# Side-chain swaps in a minibinder against a Myxococcota oxidoreductase

The target is a Myxococcota oxidoreductase probably involved in sulfite reduction, or possibly one domain of it.

Target sequence: MANPSTPEAPELHPGARRIIRVGAAGKPEIVIDHWQRLVDGDPFPSLNALPVLVSLERAEQERPALEHRLGTWGIWLAGDADPEQVAARVLDRALVAIAVTKFTDGRHYSLARLLRERYGFRGELRAFGDVLPDQLSYMRRCGYTSFELARGKSLETGLRCLDAFSVSYQGNTEDPRPLYRRRG

Starting binder sequence: RSPLEEIKEFFEEEFAGPESPSPNAGEFKEALRKIMRRLESGKADEEEKEELYESFQEIKKILLEEKRAQ

Predicted starting complex, target first:
Amino acid sequence: MANPSTPEAPELHPGARRIIRVGAAGKPEIVIDHWQRLVDGDPFPSLNALPVLVSLERAEQERPALEHRLGTWGIWLAGDADPEQVAARVLDRALVAIAVTKFTDGRHYSLARLLRERYGFRGELRAFGDVLPDQLSYMRRCGYTSFELARGKSLETGLRCLDAFSVSYQGNTEDPRPLYRRRG
Amino acid sequence: RSPLEEIKEFFEEEFAGPESPSPNAGEFKEALRKIMRRLESGKADEEEKEELYESFQEIKKILLEEKRAQ
């Protein structure tokens, strides 16, 4: 979290948070995100208009309840989910989020790329969990369009990382492995 | 001004014009459309109409406060 507090406007609902989103014009921006990611068993938010993210299993089990909400709903997936098994079940959502359990685990990159390129997902594709600023450019190349950074990470640094690679992106893609290998 | 007219006016102010995207407000756009459609249908009873209007007021409060925070 680059800026740990909203200056004197805490009256937003408790689940509001700042993220980086790449809008339709292609420019990354820090925006306030209202999506409520639920673990299985969490009650839906009392404000019926809040958009919610649920697991694929919960979405299929509770679809009538989700459809009755005023707010839209989306699906989150484990980073190791099998793209062939999940793609048809998520393609119609406005938002699909993919969990990054550890930054050194790259399976989520393949899932994101396949959803976008092979299966044609056209909605917002989000990364959350162990998401580090220096990986955002590669995540964007894999098809991600919004990012919840790991706790304590600077959103402004994330924006700079996305800008730093945008000029050189067209003909050659830098491998971010040096950054994610800094622990080893 | 009726509740439906108030909601429509707010929606047009927030989302009208193809040149004025509101990325911070997009998450609520579909909820506002559902509220308007349900009210326009004539099928909501008085209790549901009150709940829909309350939901609109909460969305409006969030979006206005978000603008002040930015």

All structures and binding outcomes described here are computational predictions, not measurements.

## 1. p.Asn24Tyr + p.Glu30Met + p.Lys34Phe + p.Glu66Gln

In the starting binder, Asn24 and Glu30 only graze the target. Lys34 hydrogen-bonds to the backbone of target Arg69 and rests on Leu70, while binder Glu66 lies against target Ile32 and hydrogen-bonds to His34. With these four swaps in place, predicted binding falls sharply. No reliable pose emerges, so the cause cannot be traced, and the starting design is kept.

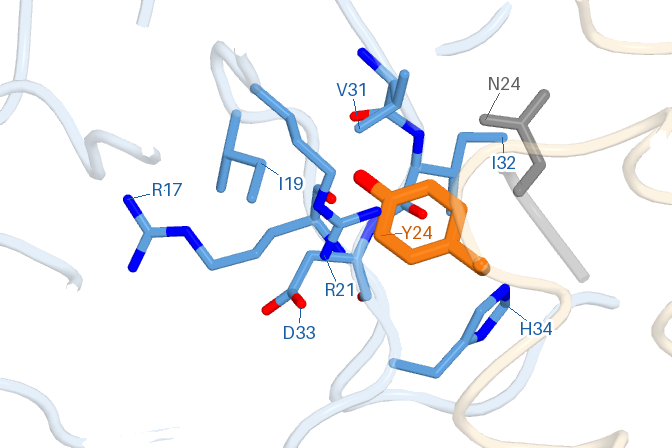
The p.Asn24Tyr swap overlaid on the earlier pose, with the old side chain gray, the new one orange, and target residues including Val31, Ile32 and His34 blue. Throughout, dashed lines are the polar contacts of just the one model drawn; a bond that most other predictions lack is treated as absent in the text.

## 2. p.Asn24Leu + p.Glu27Leu + p.Glu65Ser + p.Glu66His

Binder Glu27 forms a salt bridge with target Arg21 and contacts His34 and Trp35, but sits near the like-charged Asp33. Binder Asn24 and Glu65 are peripheral, and Glu66 engages target Ile32 and His34. This candidate may well bind far less tightly than the starting design, which is retained.

Both new leucines meet target His34, and Leu27 also reaches Pro51. However, the salt bridge disappears, as do the hydrogen bond from binder position 66 and the contact of binder Phe28 with target His34. Nonpolar contact seems a poor substitute for these interactions, though no single swap can be blamed.

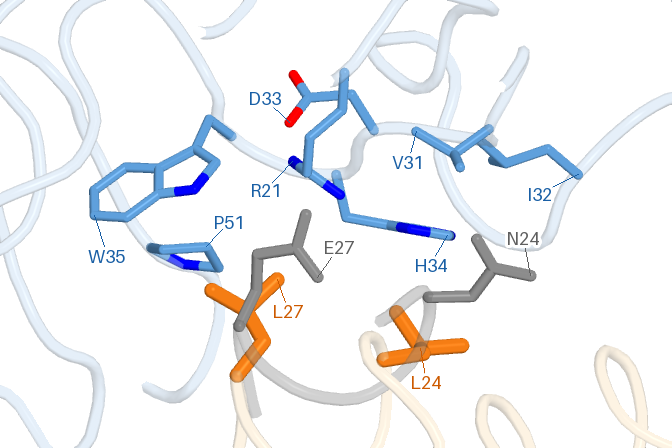
The p.Glu27Leu and p.Asn24Leu swaps beside target Arg21, Asp33, His34, Trp35 and Pro51.

## 3. p.Glu27Asp + p.Ala31Trp + p.Lys34Arg + p.Glu58Asp

Binder Glu27 pairs with target Arg21, and the small Ala31 fits against target Ala49 and Leu70. Binder Lys34 holds the backbone of target Arg69, and Glu58 leans on target Leu47. If these swaps are introduced, the predicted verdict for binding is severe impairment, and none is kept. The binder cannot be placed with confidence. Tryptophan may be too bulky for position 31, but its effect is not isolated.

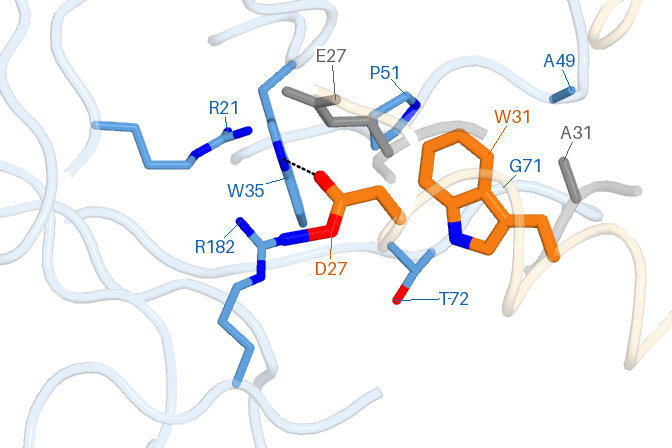
The p.Glu27Asp and p.Ala31Trp swaps with target Arg21, Trp35, Ala49 and Pro51.

## 4. p.Glu30Trp + p.Ala31Ile + p.Lys34Phe + p.Gln70Arg

Binder Ala31 and Lys34 both contact target Leu70, which Glu30 just brushes. The binder's terminal Gln70 has no lasting partner. With the four swaps in place, modelled binding drops steeply, so the starting design stands. The pose is again uncertain. Larger hydrophobic side chains could crowd target Leu70, and phenylalanine cannot supply the lysine's hydrogen bond.

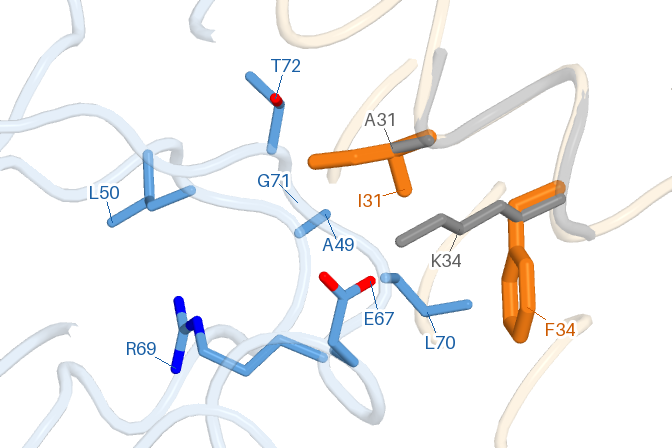
The p.Lys34Phe and p.Ala31Ile swaps overlaid on the earlier pose, near target Ala49, Glu67, Arg69 and Leu70.

## 5. p.Asn24Ser

Binder Asn24, on helix 2, makes glancing contact with target Val31, Ile32 and His34. Taken alone, the p.Asn24Ser variant is predicted to bind more tightly, and it becomes the best design so far. Ser24 hydrogen-bonds to target His34, and binder Lys34 gains a bond to the backbone of target Glu67. The smaller side chain may let the helix settle more comfortably against the target.

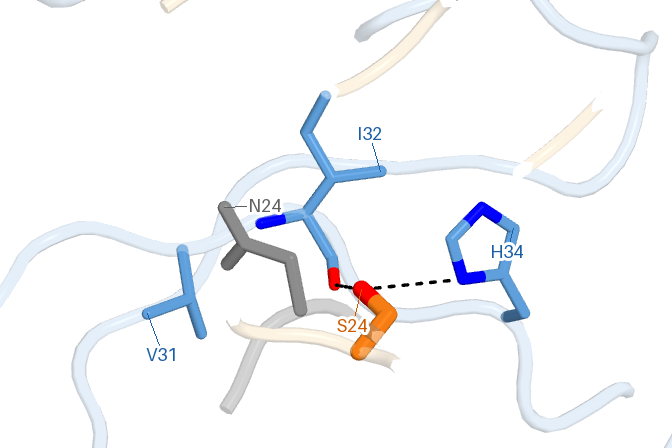
The p.Asn24Ser swap beside target Val31, Ile32 and His34.

## 6. p.Leu64Glu

Binder Leu64, on helix 3, has no persistent contact with the target. If glutamate is introduced, the computed verdict is essentially no change, and leucine stays. Glu64 also finds no partner, which probably explains the indifference. Binder Glu66 regains a hydrogen bond to target His34, missing in the best design so far, without evident benefit.

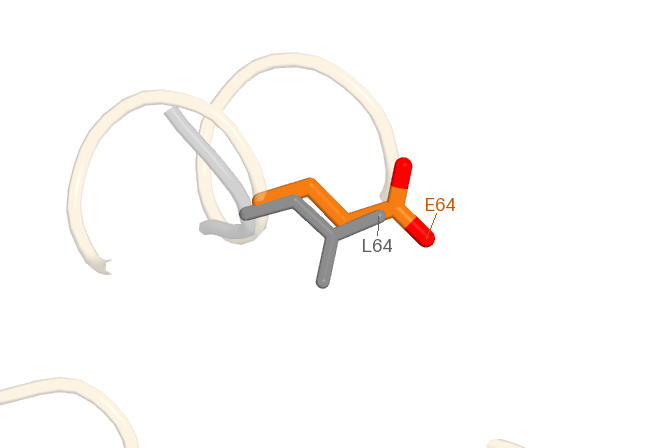
The p.Leu64Glu swap, with no target residue near enough to show.

## 7. p.Glu66Asp

In the best design so far, binder Glu66 rests against target Ile32. With p.Glu66Asp in place, predicted binding rises, and the swap is carried forward. Asp66 keeps that contact and hydrogen-bonds to target His34, while binder Ser24 loses its own bond to that histidine. The backbone of binder Ala69 also gains a bond to target Arg18.

Because a bond to target His34 brings no gain in candidate 6, it is unlikely to be the whole explanation. The shorter acid may allow the end of helix 3 a closer fit.

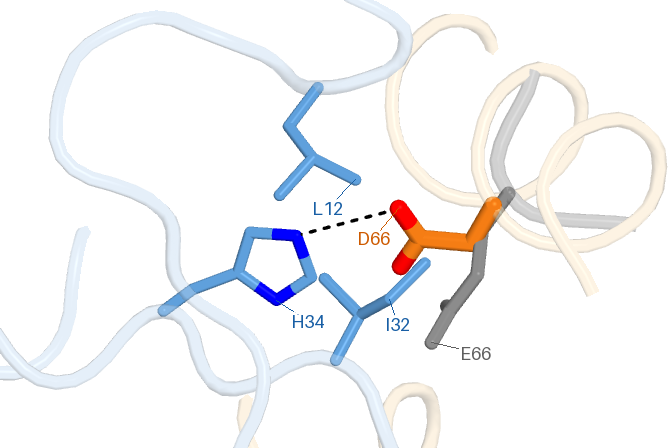
The p.Glu66Asp swap beside target Leu12, Ile32 and His34.

## 8. p.Pro3Arg + p.Glu27Gln + p.Arg33Lys + p.Ser55Asn

Binder Pro3 and Arg33 lie outside the interface, and Ser55 only skims target Leu70. Binder Glu27 pairs with target Arg21, hydrogen-bonds to His34, and presses against Trp35 and the negatively charged Asp33. This candidate is expected to bind more tightly than the best design so far, and all four swaps are adopted.

Gln27 gives up the salt bridge but hydrogen-bonds to the backbone of target Ile32 and His34, still lying along Asp33 to Trp35. Binder Asn55 bonds to the backbone of target Ala49 and contacts Leu70. Neutral amides can both donate and accept hydrogen bonds, and Gln27 should also escape repulsion from target Asp33. These two swaps are the likelier contributors, since binder Arg3 and Lys33 engage nothing on the target, but neither is tested alone.

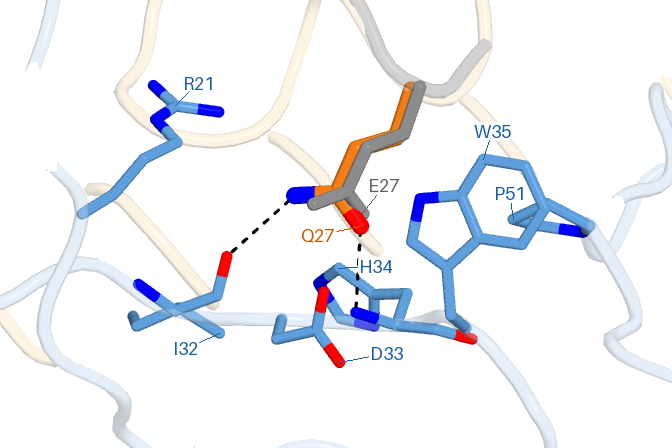
The p.Glu27Gln swap among target Arg21, Ile32, Asp33, His34 and Trp35.

## 9. p.Glu58Phe

Binder Glu58 lies against Leu47 in a target loop. If phenylalanine is introduced, the predicted result is impaired binding, so glutamate remains. Phe58 touches target His13, Leu47 and Leu50, and further contacts appear along the same part of the binder. Meanwhile, binder Gln27 loses its bond to target Ile32 and its packing with Asp33 and Trp35. The ring may shift the binder slightly, gaining local contact at the expense of more valuable interactions.

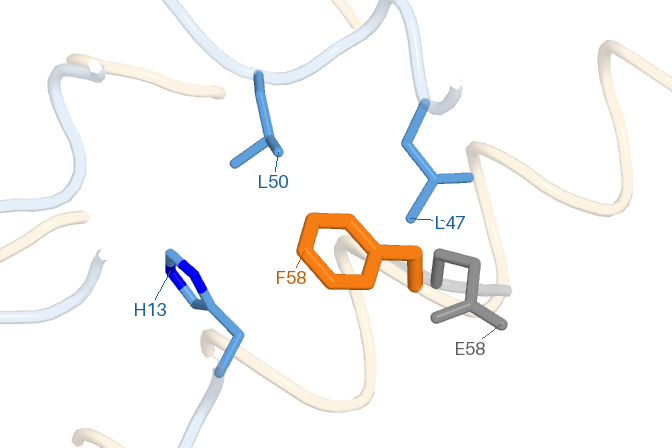
The p.Glu58Phe swap beside target His13, Leu47 and Leu50.

## 10. p.Lys8Glu

Binder Lys8, on helix 1, does not engage the target. With p.Lys8Glu in place, computed binding stays about level, and the swap is not retained. Glu8 is equally uninvolved, so the reversed charge is probably too remote to matter.

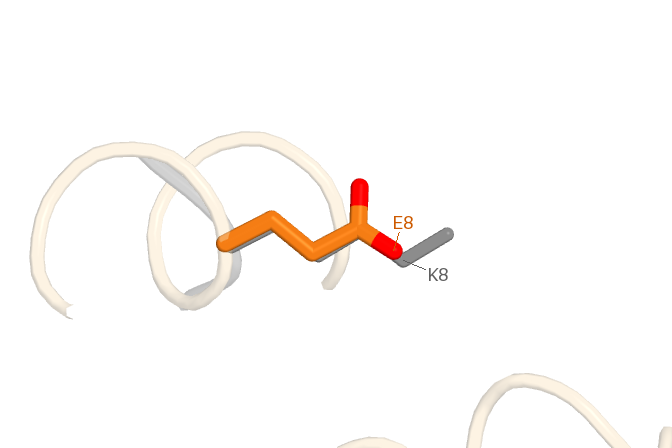
The p.Lys8Glu swap, with no target residue within drawing range.

## 11. p.Ser24Asn + p.Ala31Leu + p.Lys34Ala + p.Glu65Arg

Binder Ser24 now only grazes the target, and Ala31 sits against target Ala49 and Leu70. Binder Lys34 bonds to the backbone of target Glu67 and Arg69, and Glu65 to target His13. This candidate is predicted to bind much less tightly than the best design so far and is set aside.

Asn24 bonds to target Arg21 and Ile32, Leu31 extends to target Gly71, and Arg65 lies along target Glu11 to His13. However, Ala34 loses touch with the target, and binder Gln27 loses its backbone hydrogen bonds. These losses plausibly outweigh the additions, although the swaps cannot be separated.

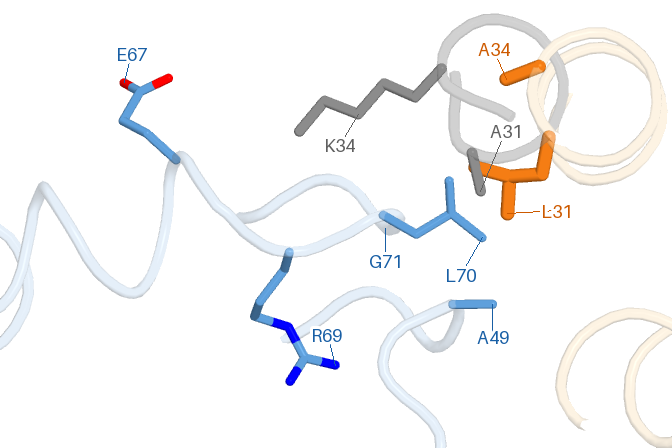
The p.Ala31Leu and p.Lys34Ala swaps near target Ala49, Glu67, Arg69, Leu70 and Gly71.

## 12. p.Glu65Ala

Binder Glu65 hydrogen-bonds to target His13. If alanine is introduced, the modelled verdict is no appreciable change, and Glu65 is kept. Ala65 makes no lasting contact, suggesting that the lost bond is worth little, perhaps because water competes for it at the edge of the interface.

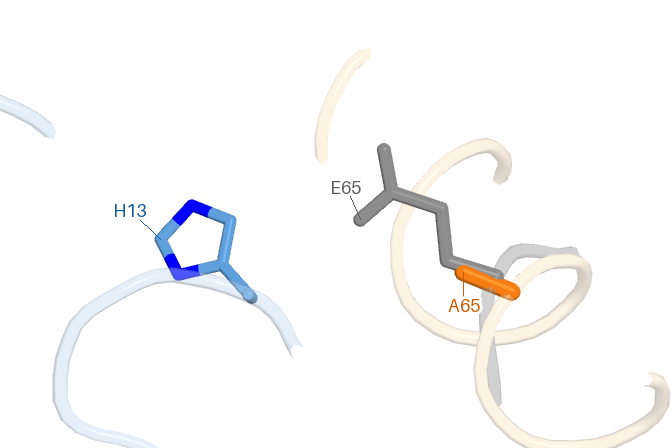
The p.Glu65Ala swap beside target His13.

## 13. p.Lys34Phe

Binder Lys34 lies across target Leu70 and bonds to the backbone of Glu67 and Arg69. With p.Lys34Phe alone in place, predicted binding falls, and lysine stays. Phe34 preserves the contact with target Leu70 but forms no hydrogen bonds. Lysine probably suits this site because its aliphatic stem covers the leucine while its amino group reaches backbone carbonyls where a target helix gives way to a loop.

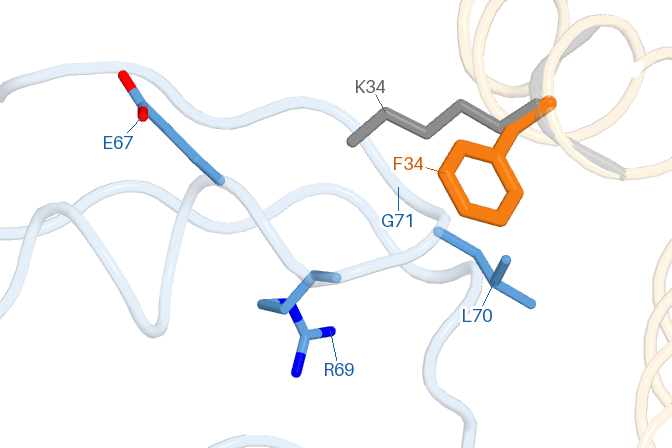
The p.Lys34Phe swap beside target Glu67, Arg69, Leu70 and Gly71.

## 14. p.Lys61Arg

Binder Lys61, on helix 3, has no regular partner on the target. Taken alone, the p.Lys61Arg variant is expected to bind about as tightly as the best design so far, which is left unchanged. Arg61 keeps the charge and adds no contact, consistent with a neutral swap.

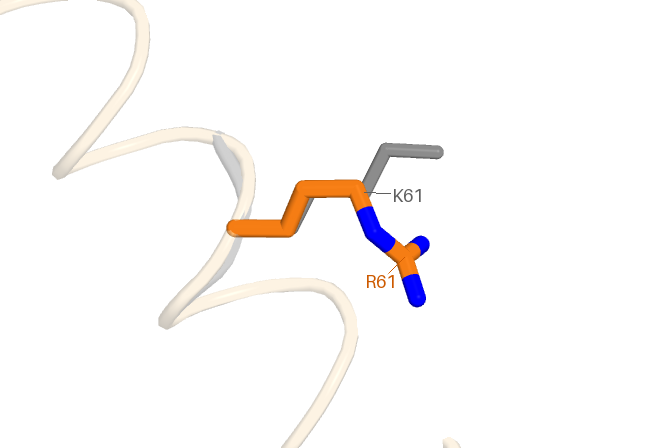
The p.Lys61Arg swap, with no target residue close enough to appear.

## 15. p.Ser24Leu + p.Gln27Ile + p.Lys34Asn + p.Ile62Ala

Binder Ser24 brushes target Ile32 and His34, Gln27 and Lys34 hold the target backbone, and Ile62 rests on target His13 and His34. If these swaps are introduced, the predicted verdict is severe impairment, and they are discarded.

The binder adopts a different pose. Leu24 and Ile27 contact target His34, Asn34 bonds to the backbone of target Leu70, and Ala62 scarcely reaches target Leu47. Losing the original backbone bonds together with the bulk of Ile62 may unseat the binder, but the share of each swap is unknown.

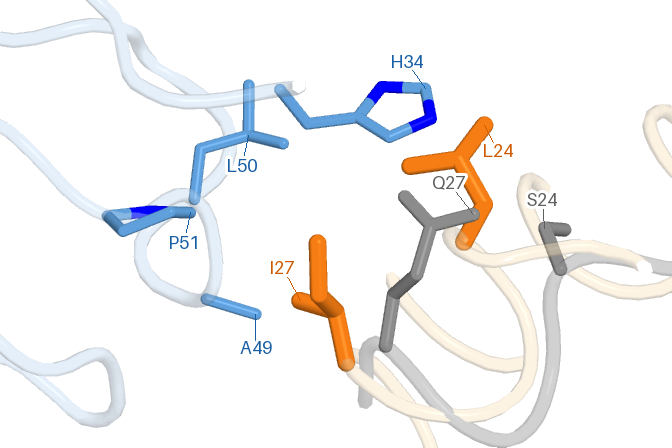
The p.Gln27Ile and p.Ser24Leu swaps, with the old binder overlaid on the new pose, near target His34, Ala49, Leu50 and Pro51.

## The final design and what the predictions favor

The best design overall is candidate 8, which carries p.Pro3Arg + p.Asn24Ser + p.Glu27Gln + p.Arg33Lys + p.Ser55Asn + p.Glu66Asp. It is predicted to bind far better than the starting design, and its interface is modelled with confidence.

Final binder sequence: RSRLEEIKEFFEEEFAGPESPSPSAGQFKEALKKIMRRLESGKADEEEKEELYENFQEIKKILLEDKRAQ

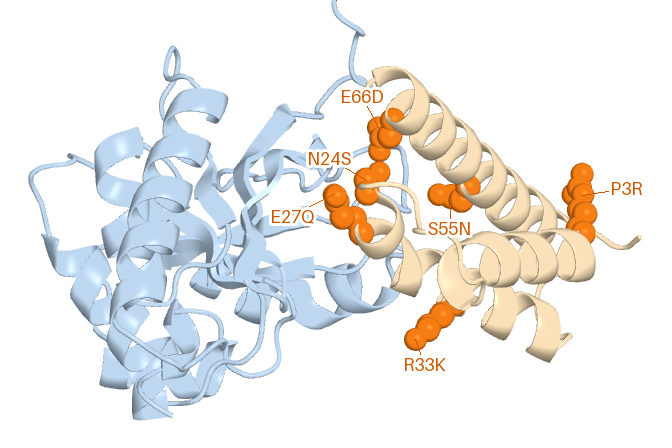
The final complex, with the target pale blue, the binder pale orange, and side chains that differ from the start as orange spheres.

The predictions favor a binder that combines a compact hydrophobic face with polar side chains that reach the target's backbone. Binder Phe28, Ala31, Ile35, Leu52, Ile59 and Ile62 together cover target His13, His34, Ala49, Leu50 and Leu70. Around them, single swaps support lysine at binder position 34, a small serine at 24 and a short acid at 66. Neutral amides at 27 and 55 also appear favorable, though only on joint evidence. Binder positions 8, 61, 64 and 65 tolerate the single swaps tried there.

The predictions disfavor phenylalanine at binder position 34 or 58. Larger residues at 31 and hydrophobic ones at 24 or 27 also look risky, although they are tested only in combination. Above all, added contact is not expected to help when it costs the hydrogen bonds that binder Gln27 and Lys34 make to the target backbone.